Changing a minibinder against a HicB family protein

The surface this binder covers on its target, a HicB family protein, spans several strands, their adjoining loops and a helical stretch rich in acidic residues. The binder is a helical chain of 86 residues that meets it mainly through helices 1 and 3. All structures and outcomes here are predicted, and none comes from measurement.

Target sequence: MNTMTHKGYTARIEFDERDNIFVGRVLGLRVMISFHGETVAELHEAFAGAIEDFLSDCKEQGVKPEKPASGKLMLRVPPEVHGAALVAAQASGKSLNQWATEVIQRASRAY

Starting binder sequence: SKERQKKTAKEGIKMLRRVTEESGLELAEKLLKFVDRVEKLVDKGPPYKKLRRINNKMTSYVMSLKEDPTDETIEEILAEEEKLLN

The two are predicted to dock like this:
């Protein structure tokens, strides 16, 4: 998988044979942010510009931009769910963080 | 350069026009008219930042329509018309 990063955002790069160009798509966001280019330099410039425009648009609208995936996740769950997770992690010999990572990975697996 | 950005924007317009024509969606005609207006703006030679925004938006619309080929997707694209063209 060919990826490119900018300001913590990650984009996947694919070749579009029909139009003979490279297309980038920013991953992990609900909003669609895409760009294209014929060269690596063009792709980097287009990517950086797309992120700059996205951030500027959010600022103009007074909306907090979606953050790139940092690896930090903050959840509010029912107390009984939290307690059950603590027990399950401990029974498995794992930290809550390690246990939760494995559960999230299994649930996020795509077909 | 500005000339390269204009060429790249025209490629994005061509891509969106083709995907829209191939979609068979009810709102395709409206989107094609929007694409025509975008092309007219590009031909006028807008400032570099505007060309860049158009360029990336055309690519984003192509990808959105490919991912979810529905009239709702077209409606979402058309809702951005005023901001993009002004």
């Amino acid at each position: 998988m060919n990826t490119m990063t900018h300001k913590g955002y990650t984009a996947r790069i694919e070749f579009d044979e029909r139009d003979n160009i490279f297309v980038g798509r920013v991953l992990g966001l609900r909003v669609m942010i895409s760009f294209h280019g014929e060269t690596v330099a063009e792709l980097h410039e287009a990517f950086a510009g797309a992120i700059e425009d996205f951030l500027s648009d959010c600022k103009e609208q007074g909306v907090k931009p979606e953050k790139p995936a940092s690896g930090k996740l903050m959840l509010r769950v029912p107390p009984e769910v939290h307690g059950a997770a603590l027990v399950a992690a401990q029974a498995s010999g794992k930290s809550l963080n390690q246990w939760a990572t494995e559960v999230i990975q299994r649930a996020s697996r795509a077909y | 350069s500005k000339e390269r950005q204009k060429k790249t924007a025209k490629e994005g317009i061509k891509m969106l026009r083709r995907v829209t024509e191939e979609s068979g969606l009810e709102l395709a005609e409206k989107l094609l008219k929007f694409v025509d207006r975008v092309e007219k703006l590009v031909d006028k030679g807008p400032p570099y930042k505007k060309l860049r925004r158009i360029n990336n938006k055309m690519t984003s619309y192509v990808m959105s329509l490919k991912e979810d080929p529905t009239d709702e997707t077209i409606e979402e694209i058309l809702a951005e018309e005023e901001k993009l063209l002004n």

Each mutant makes one change to the baseline, the best binder so far, and is compared with it.

What does T8→M in helix 1 do? It is predicted to strengthen binding and becomes the baseline. Threonine rests against target H36 and makes a backbone hydrogen bond to it, while methionine keeps only the packing in this model. Its longer, nonpolar side chain may cover the histidine better.

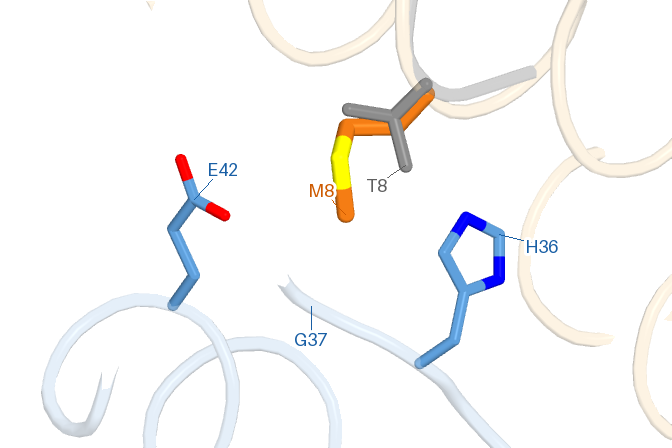
T8→M near target H36, G37 and E42, with the old side chain gray, the new one orange and target residues blue. In every panel, a dashed line is a polar contact in that particular model; the text follows the consensus of the predictions, so the two can differ.

How does Y48→F in helix 3 fare? This mutant underperforms in silico, so Y48 stays. Tyrosine hydrogen-bonds to target E45, whereas phenylalanine lacks the hydroxyl and finds no lasting partner. That polar tip probably accounts for the difference.

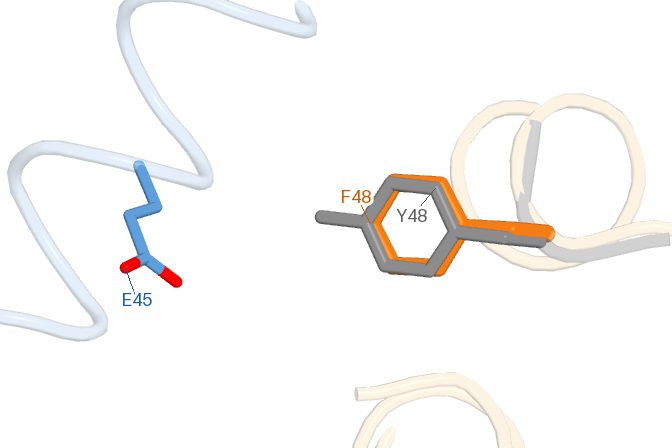
Y48→F beside target E45.

What follows from R4→I in helix 1? Predicted binding is about the same, and the baseline stands. Arginine forms salt bridges with target E38 and E42, while isoleucine only grazes the latter. These charge pairs apparently add little.

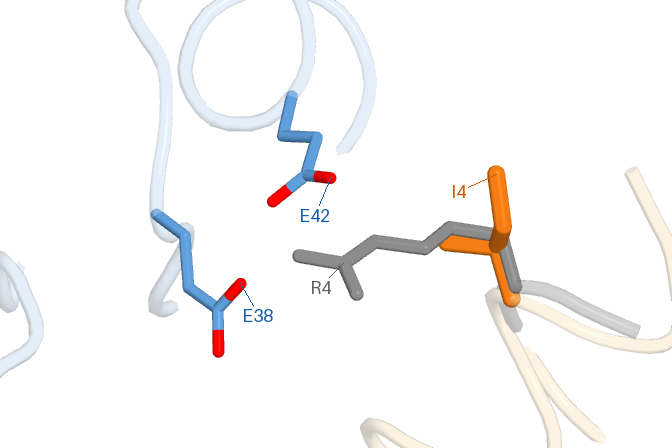
R4→I with target E38 and E42.

How does R52→N in helix 3 compare? The mutant is expected to be a far weaker binder and is dropped. Arginine lies over target G49 and pairs with target E52 and D53, but asparagine merely brushes target A46 and G49. It seems to lack the reach and charge for this acidic helix.

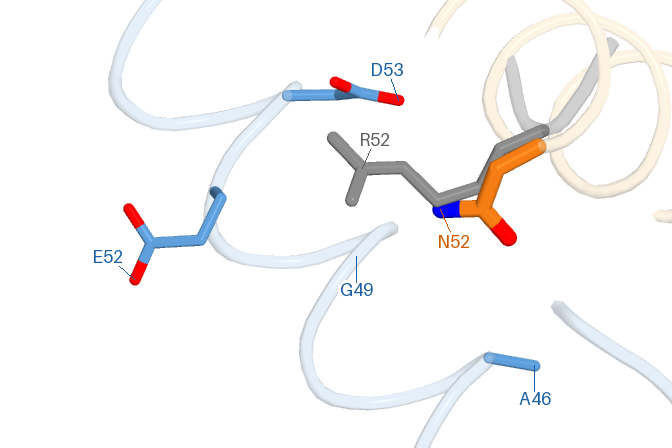
R52→N among target A46, G49, E52 and D53.

What happens with N56→E in helix 3? It is predicted to weaken binding greatly, so N56 remains. Asparagine hydrogen-bonds to the backbone of target A46 and sits against target A50. With glutamate, the binder cannot be placed reliably. Glutamate cannot donate a hydrogen bond and brings negative charge to an acidic surface, either of which could be responsible.

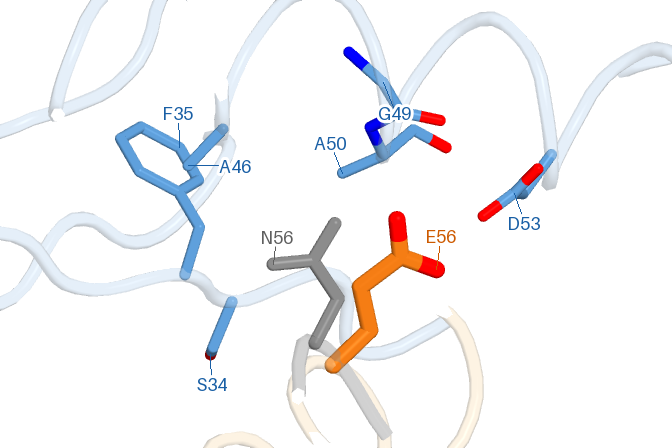
N56→E with target S34, F35, A46, G49, A50 and D53.

Where does R18→L in helix 1 rank? It underperforms badly in silico and is set aside. The binder's arginine forms a salt bridge with target D19 and leans on the target's own R18 despite their like charges. Leucine leaves the binding arrangement uncertain, suggesting that these contacts outweigh the repulsion.

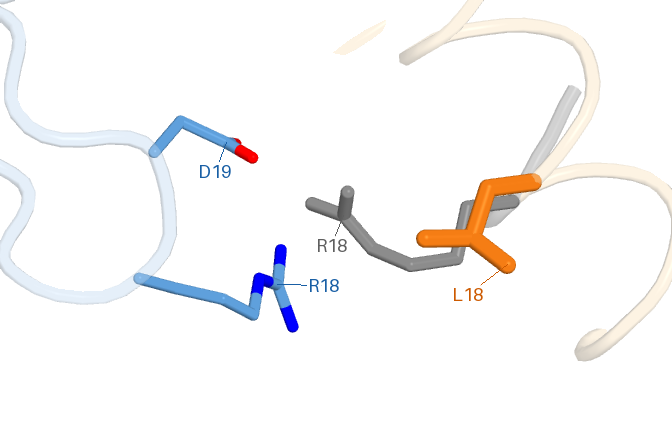
The binder's R18→L beside target R18 and D19.

What is the effect of E11→K in helix 1? The mutant outperforms the baseline in silico and replaces it. Glutamate only skims target H36, whereas lysine hydrogen-bonds to the backbone of target D19 and lies along target I21. Binder M8 also gains contact with target E38. Lysine plausibly fits because it offers both an amine for the backbone and a hydrocarbon stem for the isoleucine.

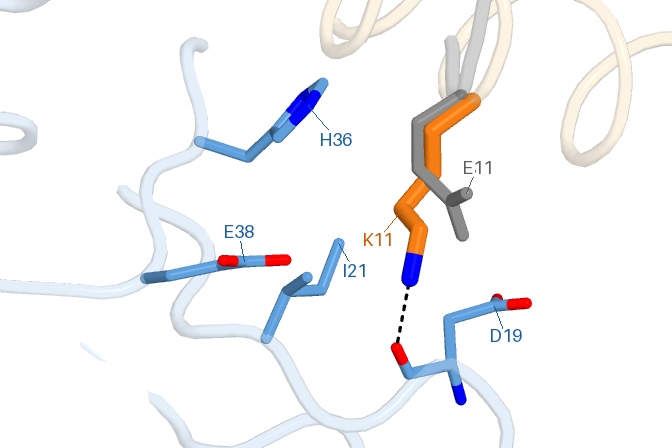
E11→K with target D19, I21, H36 and E38.

How does the binder respond to M15→H in helix 1? Much weaker binding is predicted, and M15 is kept. Methionine nestles against target D19 and I21, but the mutant has no dependable position on the target. A rigid, polar ring may fit poorly where a flexible, nonpolar chain sits.

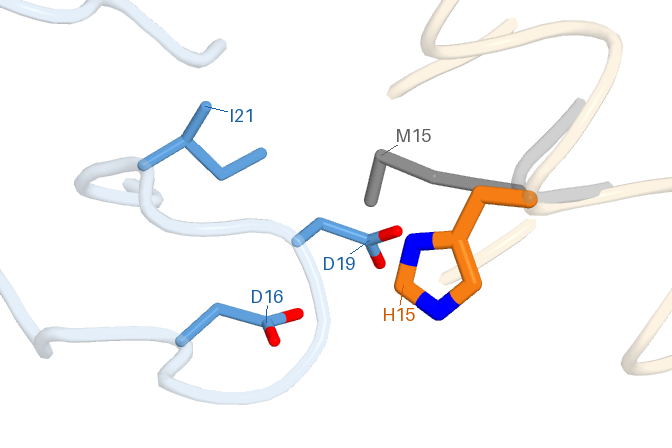
M15→H laid onto the baseline's pose, with target D16, D19 and I21.

What does R52→K in helix 3 bring? It is predicted to weaken binding, so arginine stays. Lysine pairs with target E45, giving up arginine's contacts with target G49, E52 and D53. Binder K49 also loses its salt bridge to target E52. Positive charge alone seems insufficient, and arginine's length and broad tip probably matter too.

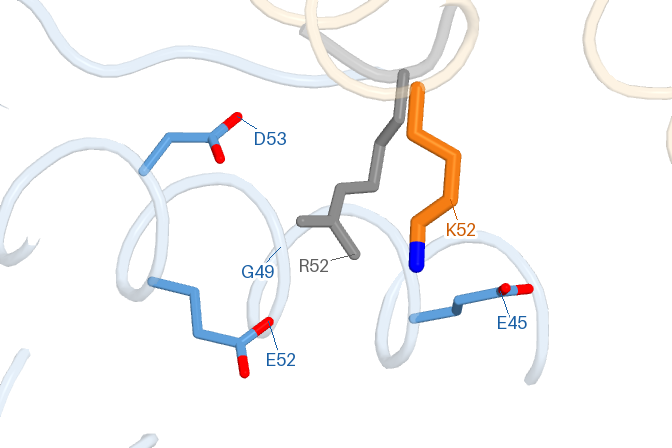
R52→K among target E45, G49, E52 and D53.

How does R18→Y in helix 1 turn out? This mutant is expected to bind far more weakly and is discarded. Tyrosine keeps no regular contact with the target, and the binder shifts. Binder K7 now hydrogen-bonds to the backbone of target D19 in place of binder K11, and binder M8 loses contacts with target H36 and E38. As with leucine, losing the salt bridge to target D19 is a likely cause.

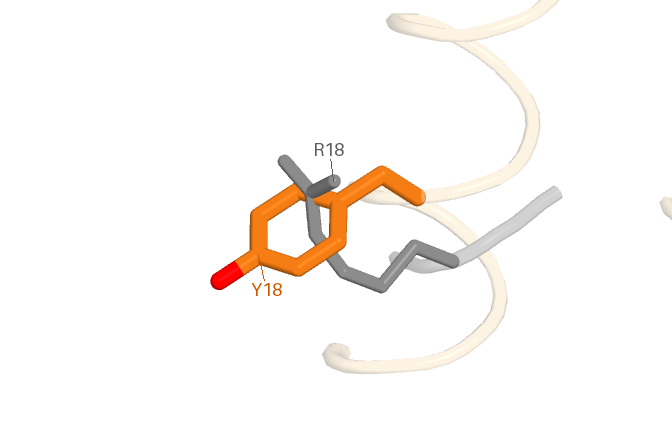
R18→Y with the old binder laid onto the new pose and no target residue near enough to draw.

What comes of E22→N in helix 1? The mutant roughly matches the baseline in silico and is not adopted. Glutamate's salt bridge to target R18 disappears with nothing steady in its place, so that pair appears dispensable.

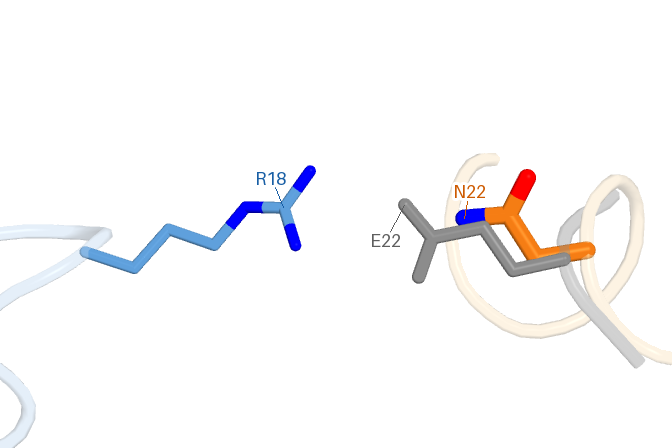
E22→N beside target R18.

How does N55→S in helix 3 perform? The mutant is expected to be a stronger binder and becomes the baseline. Asparagine hydrogen-bonds to target H36, which serine hardly reaches. Binder M8 also loses packing against target G37 and E38, and binder R52 loses its bridge to target D53. These losses do not explain the gain.

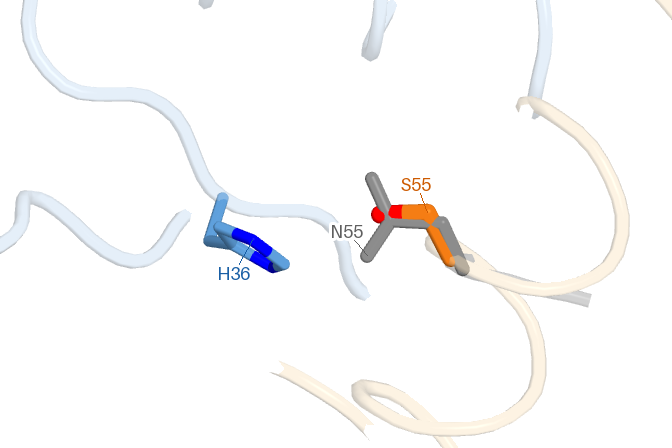
N55→S next to target H36.

What happens with R4→K in helix 1? Predicted binding is essentially unchanged, and R4 stays. Lysine gives up the salt bridges to target E38 and E42 and only brushes the latter, while binder R52 regains its bridge to target D53. Like isoleucine, lysine points to a tolerant position.

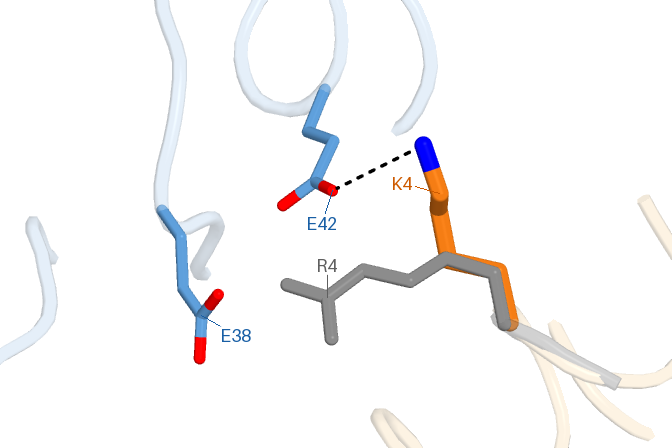
R4→K with target E38 and E42.

What does G12→D in helix 1 do? It underperforms by a wide margin in silico, so glycine remains. Glycine makes only glancing contact with target H36, and aspartate yields no trustworthy model of the complex. There may be too little room for a side chain here, especially a charged one.

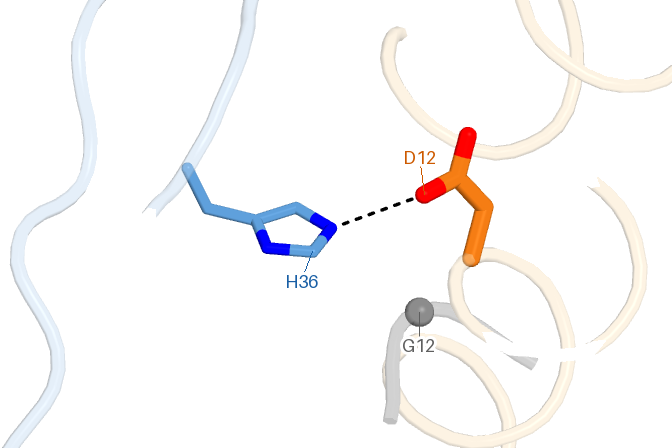
G12→D next to target H36.

Where does E67→A in helix 3 stand? It is about level with the baseline in silico and is not carried forward. Glutamate pairs with target R25, while alanine has no consistent partner. This salt bridge may contribute little because water competes for both charges.

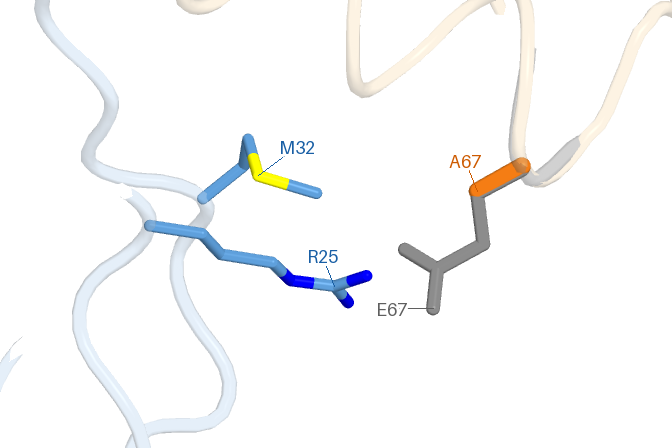
E67→A with target R25 and M32.

How does S64→W in helix 3 compare? The mutant is expected to bind about as well, leaving the baseline in place. Serine scarcely meets target M32, whereas tryptophan presses against it, and binder S60 now does too. The added contact brings no clear predicted benefit.

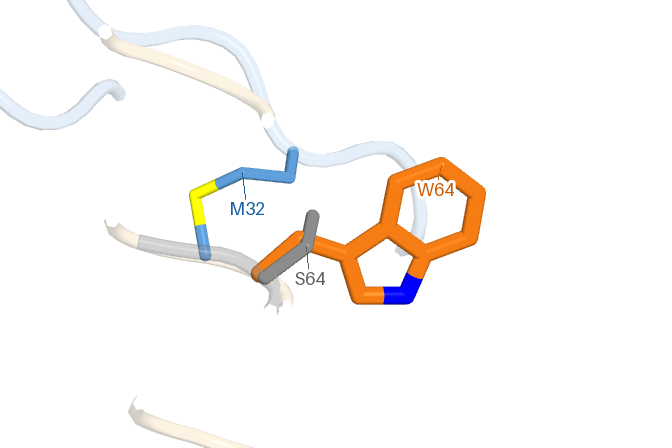
S64→W beside target M32.

What is the effect of M8→V in helix 1? Predicted binding holds about steady, and M8 is retained. Valine keeps the packing and backbone hydrogen bond that methionine makes with target H36 in this baseline, but loses contact with target E42. Binder R52 gains a bridge to target E45, and binder S60 meets target M32. A smaller nonpolar side chain seems sufficient.

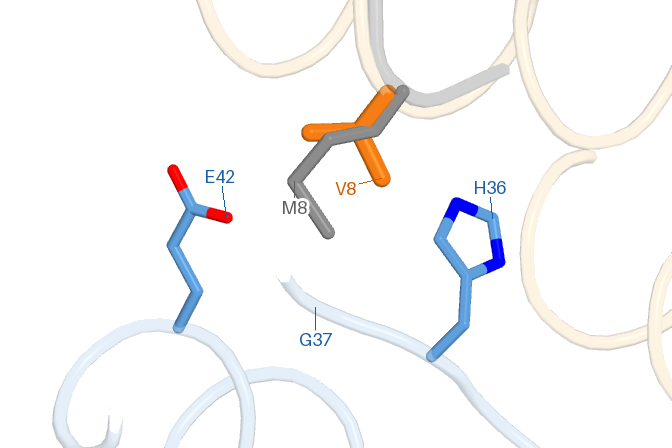
M8→V near target H36, G37 and E42.

The best design overall carries T8→M/E11→K/N55→S. It far outperforms the starting binder in silico, and its interface is predicted with confidence.

Its sequence: SKERQKKMAKKGIKMLRRVTEESGLELAEKLLKFVDRVEKLVDKGPPYKKLRRISNKMTSYVMSLKEDPTDETIEEILAEEEKLLN

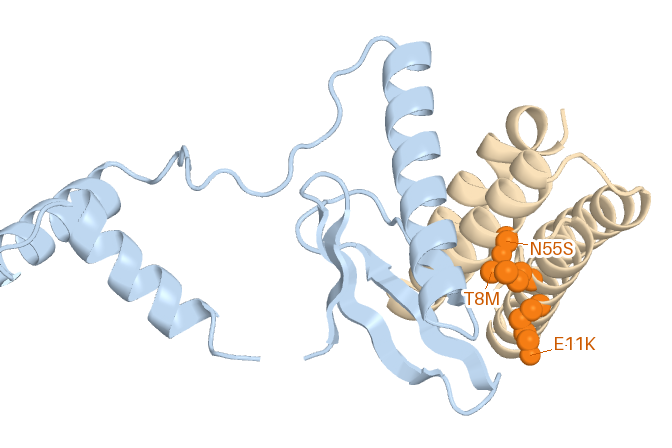
The whole final complex, with the target pale blue, the binder pale orange and side chains that differ from the start as orange spheres.

On binder helix 1, the predictions favor a nonpolar residue such as methionine or valine at position 8 and tiny glycine at 12, both beside target H36. Around target D19 and I21, they favor lysine at 11 for its backbone hydrogen bond, flexible methionine at 15 for packing and arginine at 18 for its salt bridge. On helix 3, facing the target's acidic helix, they favor the hydrogen bond donors tyrosine at 48 and asparagine at 56, with arginine at 52. Serine is preferred to asparagine at 55 for reasons that remain unclear.

Binder positions 4, 22, 64 and 67 tolerate the changes tried. The predictions argue against acidic residues at 12 or 56, histidine at 15, leucine or tyrosine at 18, a shorter side chain at 52 and removal of the hydroxyl at 48.